A nanobody against a DUF503 protein

The starting design is a 123-residue nanobody that sits against a helical face and neighbouring strand of its target, a DUF503 domain-containing protein from Chloroflexota.

Target sequence: MNVAVCALKFRLPENHSLKGKRQIVHSITGRLQNRFHVTAAEVEGQGLWQVCTIGIACVSNCGEHARETIEHAVAFVVEGYPDIEVLGVRMEVIPVD

Starting nanobody: QVKLEESGGGSVQAGGSLRLSCAASGHTKNILYMGWFRQVPGKEREGVARIFVLAGSTWYADSVRDRFTISQDNAKNTVYLQMNSLKLEDTAIYYCTLARTLSEYYNPEDEVWGQGTQVTVSS

Folding the sequences together gives this model.
Amino acid sequence: MNVAVCALKFRLPENHSLKGKRQIVHSITGRLQNRFHVTAAEVEGQGLWQVCTIGIACVSNCGEHARETIEHAVAFVVEGYPDIEVLGVRMEVIPVD
Amino acid sequence: QVKLEESGGGSVQAGGSLRLSCAASGHTKNILYMGWFRQVPGKEREGVARIFVLAGSTWYADSVRDRFTISQDNAKNTVYLQMNSLKLEDTAIYYCTLARTLSEYYNPEDEVWGQGTQVTVSS
């Protein structure tokens, strides 16, 4: 069994309120969960209007599949939200016996 | 418009090493994957190595795993293929490619391709 985890950090240069950020984050995490069957949530920067870190995780019996799922989830966000500025992506696949 | 420029190909004896470079220039936003395919004349192109640019995660064909290493320098939009323990069967034209969307990733003919660089391994 493998667990893939990812931290996707980005800026929202066009956002000017905490309410607006919360709506964008909710849109992103909801679409990720529905499209990719992953767990997604904001994990850092909740008080910041223009910076966000979303944690993404999934479980698979194949490490290659788990990694590919996370890669495609990140690509989906980048393709679907062109106004975000990606600051970094950290990703790890953890084998769990 | 994005262009790929490969370098580092050439001739080497079996057991030797070569390092290929591929630099992307022009409109380099939205790159998802970069990597390498190779083609022996008269045969289909085959994937060699890929890197997911945003996270640096890698994939390798079984025939090159543990001998080849793909890496990147994001500041220069450049990927490298370190090829160690080269065998006669590694002789091919090596093409750098990049995909800007998942659709391109799934349909390699739609990716951006370099002109190719020859690698020749001799005994």
């Amino acid at each position: 069994m493998n667990v893939a985890v990812c931290a996707l950090k980005f800026r929202l240069p066009e956002n000017h309120s905490l309410k607006g950020k919360r709506q964008i984050v909710h849109s992103i995490t909801g679409r990720l969960q529905n499209r990719f069957h992953v767990t997604a949530a904001e994990v850092e920067g909740q008080g910041l209007w223009q910076v966000c870190t979303i944690g993404i995780a999934c479980v698979s019996n194949c490490g290659e599949h788990a990694r590919e799922t996370i890669e495609h989830a990140v690509a989906f966000v980048v393709e679907g939200y062109p106004d975000i500025e990606v600051l970094g992506v950290r990703m790890e696949v953890i084998p769990v016996d | 418009q994005v262009k790929l420029e490969e370098s580092g190909g050439g001739s080497v004896q079996a057991g030797g090493s070569l390092r290929l470079s591929c630099a992307a220039s022009g409109h380099t936003k939205n790159i998802l994957y970069m990597g390498w395919f190779r083609q022996v004349p008269g045969k289909e192109r085959e994937g060699v190595a890929r890197i997911f640019v945003l996270a640096g995660s890698t994939w390798y064909a079984d025939s090159v795993r543990d001998r080849f290493t793909i890496s990147q320098d994001n500041a220069k939009n450049t990927v490298y293929l370190q090829m160690n323990s080269l065998k006669l069967e590694d002789t091919a034209i090596y093409y750098c490619t990049l995909a800007r969307t998942l659709s391109e990733y799934y349909n390699p003919e739609d990716e951006v391709w370099g002109q190719g660089t020859q690698v020749t391994v001799s005994s």

Numbering runs sequentially along each chain, without an antibody scheme. All structures here are models, and every verdict on binding comes from computation rather than measurement.

The binder's CDR1 places Leu32 on target Ala75 and hydrogen-bonds Tyr33 to Glu71. In CDR2, Phe52 lies on target Glu71 and Val74, Ser57 meets Arg67 and Glu71, and Leu54 and Ala55 reach the strand. From CDR3, Thr101, Leu102 and Tyr106 cover target His72, Ala75 and Glu79. Each step modifies the incumbent, the best design so far.

1. What does F52V do in CDR2? It is predicted to weaken binding sharply. The binder's Phe52 rests on target Glu71 and Val74, and with valine no reliable pose emerges. The shorter side chain probably cannot cover that stretch of helix.

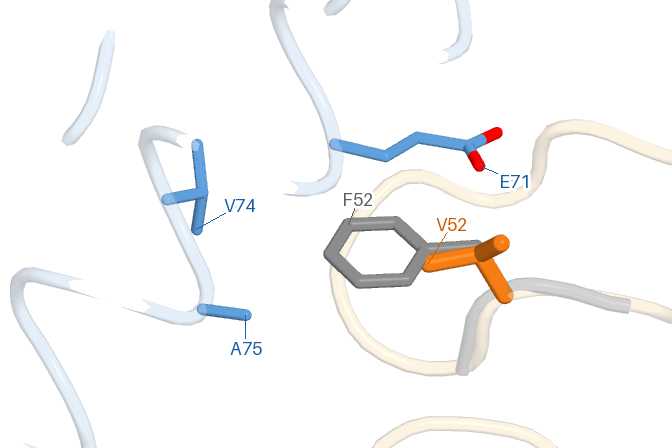
F52V laid onto the earlier pose near target Glu71, Val74 and Ala75, with the old side chain gray, the new one orange and target residues blue. Here and below, any dashes link polar atoms that lie close in one sampled model; the text follows the consensus of the predictions, so the two can differ.

2. How does A55R, also in CDR2, fare? The variant is predicted to bind far worse. Binder Ala55 sits against target Val89 and Met91, whereas the arginine version cannot be placed with confidence. A long, charged side chain seems ill suited to this nonpolar spot.

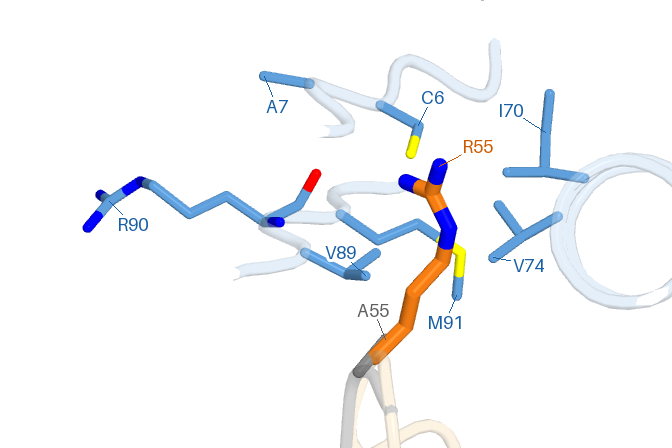
A55R overlaid on the earlier pose, near target Val74, Val89 and Met91.

3. What if Y33F in CDR1 joins those two, giving Y33F/F52V/A55R? Binding is predicted to weaken greatly. Phenylalanine lacks the hydroxyl that binder Tyr33 offers target Glu71, and the pose is uncertain. The other changes each fail alone, so the cost of Y33F is unknown.

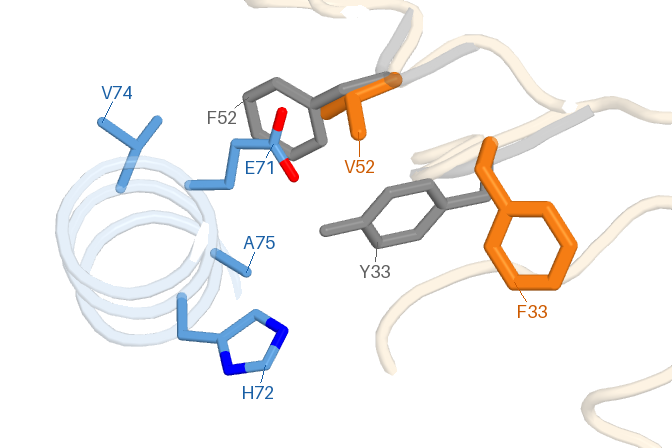
Y33F and F52V on the earlier pose, beside target Glu71, His72 and Val74.

4. What comes of T58P/L102W, spanning CDR2 and CDR3? The pair is predicted to bind much worse. In the incumbent, Thr58 grazes target Arg67, while Leu102 lies on His72 and Ala75 and hydrogen-bonds through its backbone to Glu79. The variant has no dependable pose, and neither change can be singled out.

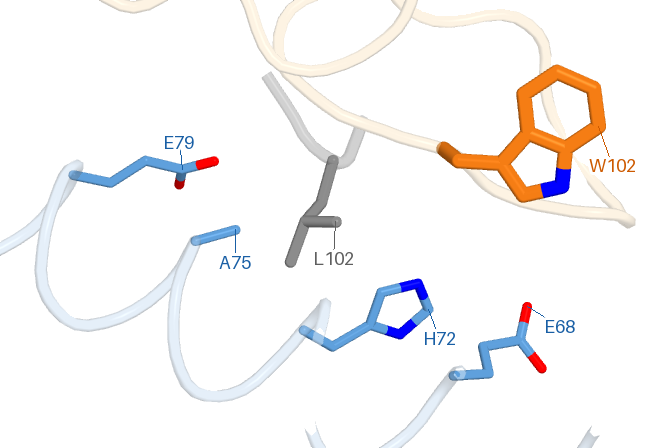
L102W superimposed on the earlier pose, near target His72, Ala75 and Glu79.

5. What happens with G56D in CDR2? It is predicted to strengthen binding, and this design becomes the incumbent. Neither glycine nor aspartate makes lasting contact with the target, so contacts do not explain the gain. Aspartate might restrain the loop's shape.

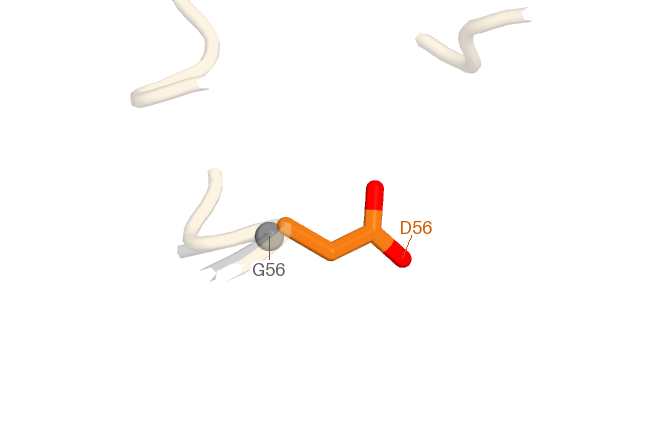
G56D, with no target residue close enough to draw.

6. Where does Y33Q in CDR1 lead? The design is predicted to bind far worse. The incumbent's Tyr33 leans on target Glu71 and hydrogen-bonds to both it and His72; glutamine yields no trustworthy pose. Although glutamine can form hydrogen bonds, it may lack the reach and rigidity needed here.

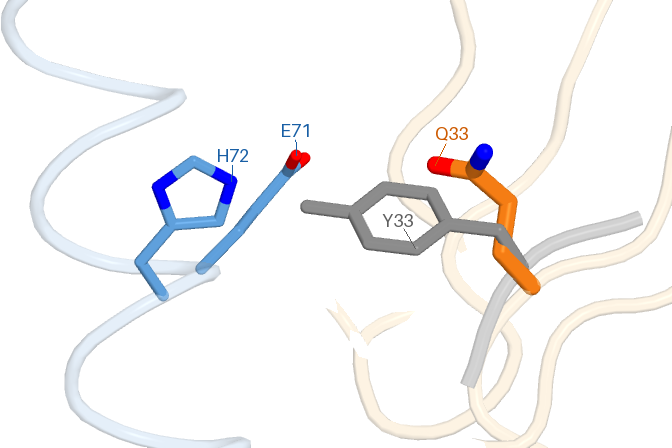
Y33Q beside target Glu71 and His72.

7. What is the effect of S57L/T101V/Y105W, across CDR2 and CDR3? A large weakening of binding is predicted. Binder Ser57 and Tyr105 hydrogen-bond to target Glu71 and Glu68 respectively, and Thr101 rests on Glu79. All three lose hydroxyls facing acidic residues, a plausible cost, but without a settled pose the blame cannot be divided.

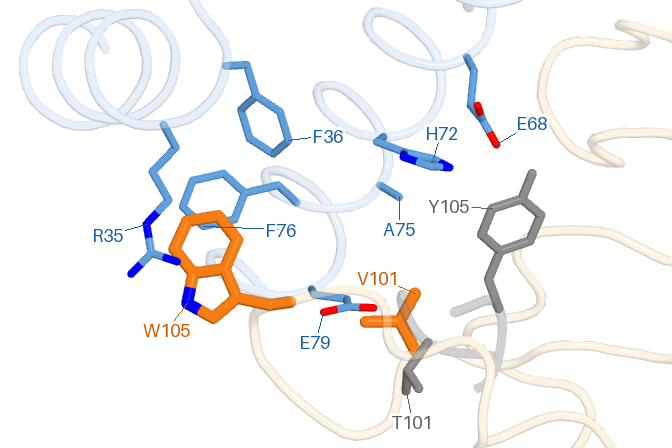
Y105W and T101V set on the earlier pose, near target Glu68, His72 and Glu79.

8. How does CDR2 respond to F52T/L54Y? This variant is predicted to bind much worse, and it finds no convincing pose. The binder gives up the ring on target Glu71 and Val74 and enlarges Leu54, which only brushes Val74, Val78 and Val89. Given step 1, losing the ring may be enough.

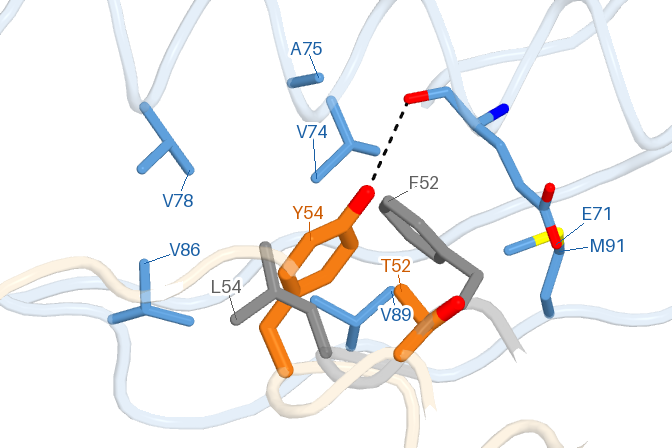
L54Y and F52T near target Glu71, Val74, Val78 and Val89.

9. What about T58P/T101S/E111Y, in CDR2 and CDR3? The trio is predicted to bind better and joins G56D in the incumbent. Binder Pro58 skims target Arg67 as threonine did, Ser101 touches Glu79 more lightly, and position 111 still makes no steady contact. Binder Leu102 gains packing on Glu79, while Trp59 loses a hydrogen bond to Glu64. No single change earns the credit, but proline is evidently tolerated in this setting.

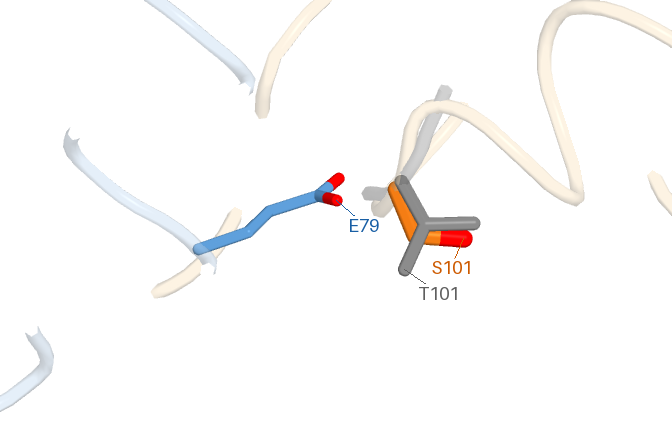
T101S next to target Glu79.

10. What follows from R50H/L54M/Y105T, in the same loops? The combination is predicted to weaken binding severely, and its placement is unreliable. In the incumbent, Arg50 forms a salt bridge with target Glu68 and Tyr105 hydrogen-bonds to it. Shortening both may strand that acid, though replacing the lightly engaged Leu54 could also contribute.

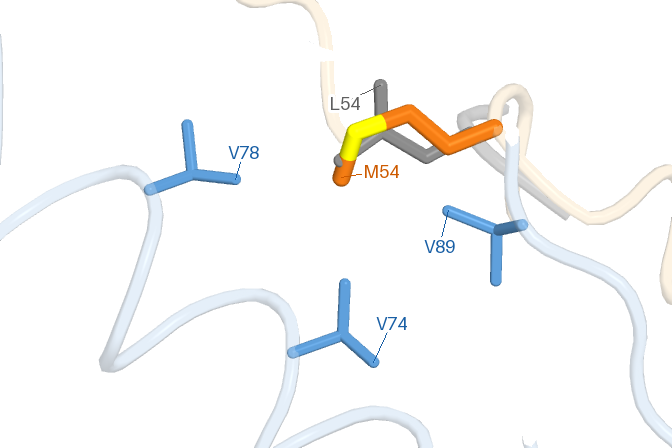
L54M near target Val74, Val78 and Val89.

11. How does A55F/S101T/Y105F, again in CDR2 and CDR3, compare? It is predicted to bind far worse. Binder Phe55 extends its contacts beyond target Val89 and Met91 to Cys6, Ile70, Glu71 and Val74, and Thr101 settles on Glu79. However, Phe105 cannot hydrogen-bond to Glu68 and scarcely meets His72, while binder Tyr33 and Leu102 lose packing on Glu71 and Glu79. Broader contact at one position does not guarantee a better interface.

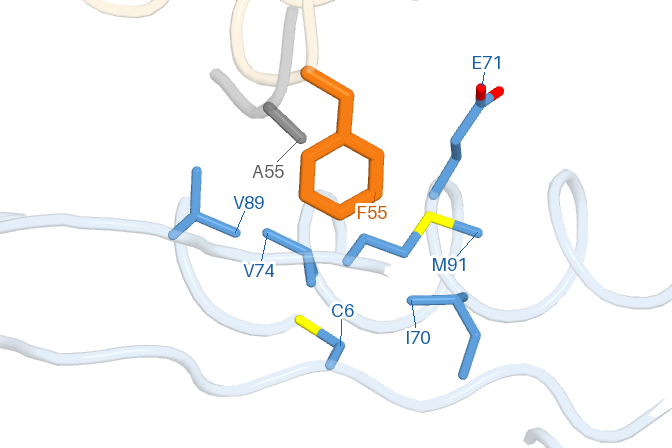
A55F among target Cys6, Ile70, Glu71, Val74, Val89 and Met91.

12. What does A55T do alone in CDR2? It is predicted to weaken binding greatly. Binder Thr55 keeps target Val89 but loses Met91, and new contact between binder Phe52 and target Ala75 does not compensate. Even modest extra bulk appears to disturb the fit against the strand.

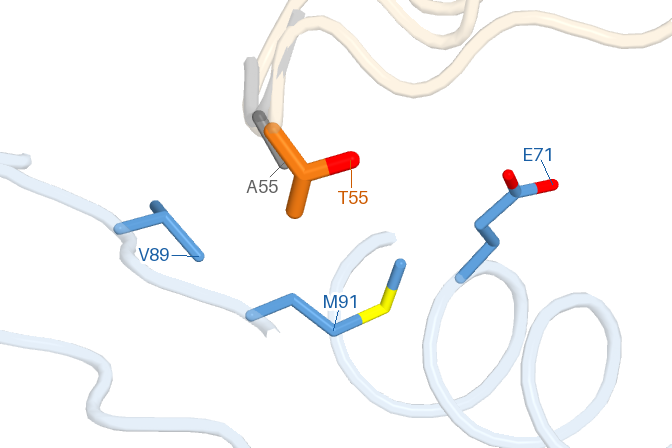
A55T near target Glu71, Val89 and Met91.

13. And the neighbouring change, L54P? The variant is predicted to bind worse. Binder Pro54 presses on target Val89, which leucine only brushed, and Leu32 picks up Val78. Yet binder Tyr33 loses packing on His72 and Tyr105 its hydrogen bond to Glu68, suggesting that proline shifts how the nanobody sits.

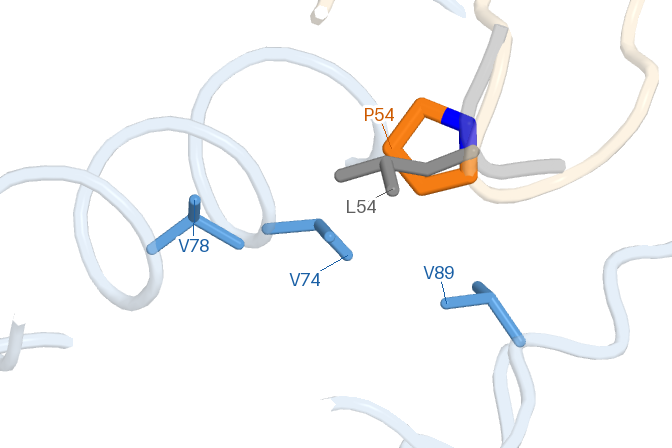
L54P beside target Val74, Val78 and Val89.

14. What results from A55Y/S57W/Y106S, in CDR2 and CDR3? The design is predicted to bind much worse, with no credible pose. Large rings replace binder Ala55, by the strand, and Ser57, which hydrogen-bonds to target Arg67 and Glu71. The ring of Tyr106 on target His72 also goes. Crowding in CDR2 is plausible, though these changes are not separated.

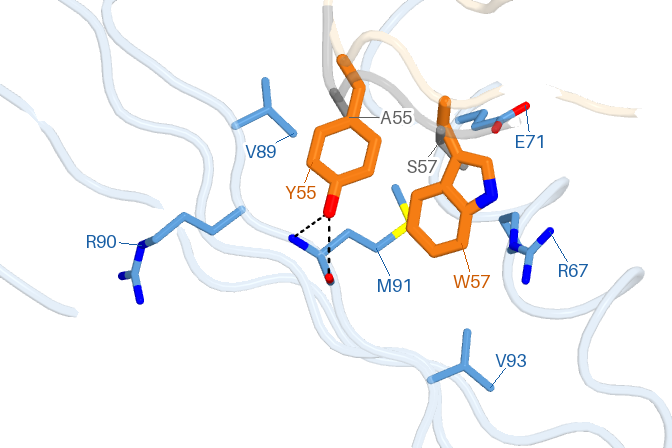
S57W and A55Y near target Arg67, Glu71, Val89 and Met91.

15. What does F52N/P58M bring to CDR2? Binding is predicted to weaken sharply, and the pose is again unresolved. Binder Pro58 has only glancing contact with target Arg67, so the likelier cause is putting a small polar amide where Phe52 covers Glu71 and Val74.

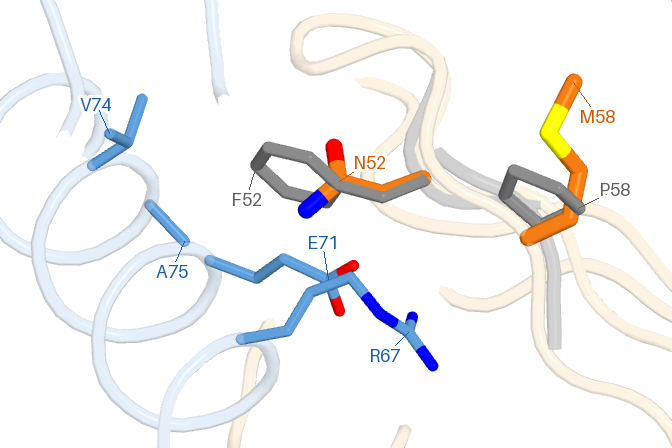
F52N and P58M laid over the earlier pose, near target Arg67, Glu71 and Val74.

16. How does S101R/Y105S play out in CDR3? The pair is predicted to bind far worse. Despite its charge, binder Arg101 merely grazes target Glu79, as serine did. Ser105 gives up tyrosine's contacts with Glu68 and His72, and binder Tyr106 loses its hydrogen bond to His72. These losses seem to outweigh a new salt bridge from binder Arg50 to Glu71 and packing of Phe52 on Met91.

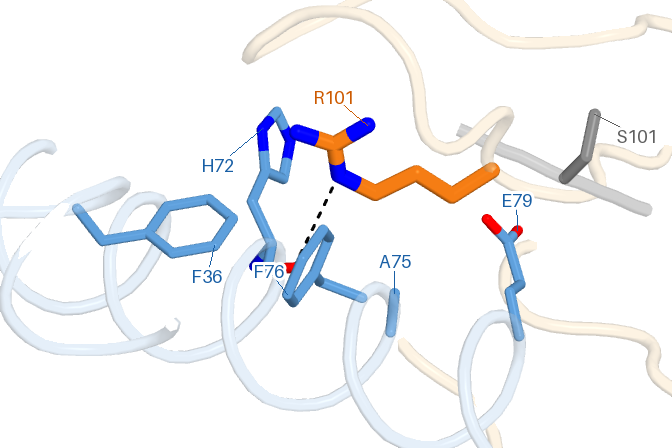
S101R near target His72, Phe76 and Glu79.

17. What does L102W/Y106K do in CDR3? It is predicted to strengthen binding and becomes the incumbent. Binder Trp102 keeps leucine's contacts with target His72 and Ala75 and the backbone bond to Glu79. It trades packing on Phe76 and Glu79 for Glu68 and Glu71, and adds a hydrogen bond to His72. Binder Lys106 leaves His72 for a salt bridge with Glu68, and Phe52 gains Met91. Meanwhile, binder Tyr33 and Tyr105 stop packing on His72, and Tyr105 loses its bond to Glu68. Tryptophan and lysine may be taking over the tyrosines' roles. The contrast with step 4 suggests that Trp102 depends on its surroundings.

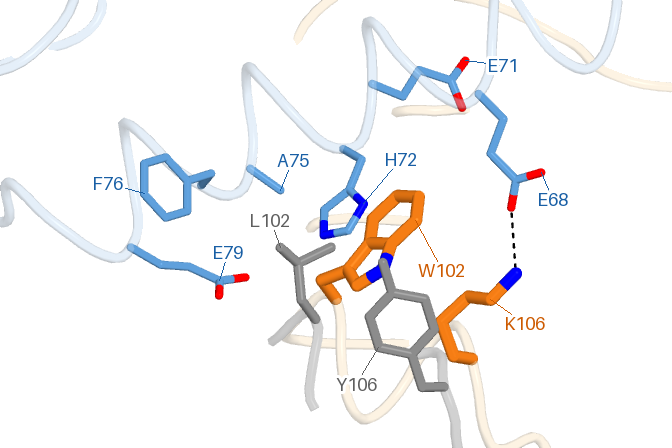
L102W and Y106K near target Glu68, Glu71, His72, Ala75 and Glu79.

The best design overall carries G56D/T58P/T101S/L102W/Y106K/E111Y. Its interface is modelled with confidence, and it is predicted to bind far better than the start.

Final nanobody: QVKLEESGGGSVQAGGSLRLSCAASGHTKNILYMGWFRQVPGKEREGVARIFVLADSPWYADSVRDRFTISQDNAKNTVYLQMNSLKLEDTAIYYCTLARSWSEYKNPEDYVWGQGTQVTVSS

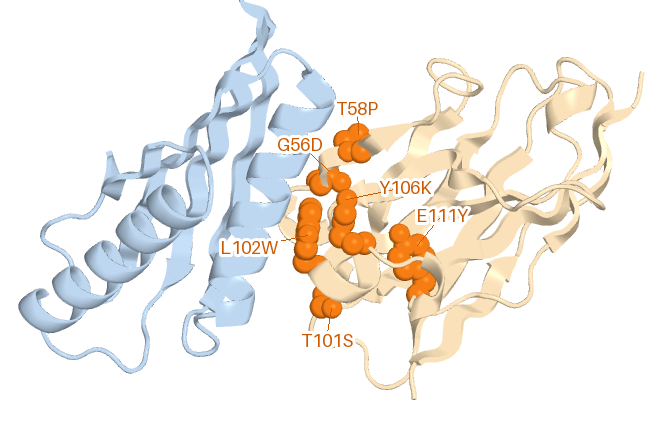
The final complex, with the target pale blue, the binder pale orange and side chains that differ from the start as orange spheres.

What does this target want from a binder? On its nonpolar patch, the predictions favor an aromatic ring at binder position 52, covering target Val74, Met91 and the stem of Glu71, and a small alanine at 55 against Val89 and Met91. Around its charged helical residues, they favor hydrogen bonding from binder Tyr33 to Glu71 and from Ser57 to Arg67 and Glu71. Binder Leu32 and Trp59 add packing on target Ala75 and Glu64.

In CDR3, the predictions favor Trp102 and Lys106 as a pair: a broad ring on target His72 with its backbone bonded to Glu79, and a positive charge for Glu68. Binder Asp56 also helps, without steady contact.

They argue against shrinking binder Phe52, enlarging Ala55, or putting glutamine at 33 or proline at 54. Every replacement of Tyr105 also fares badly, though always alongside other changes, so keeping it is the cautious choice.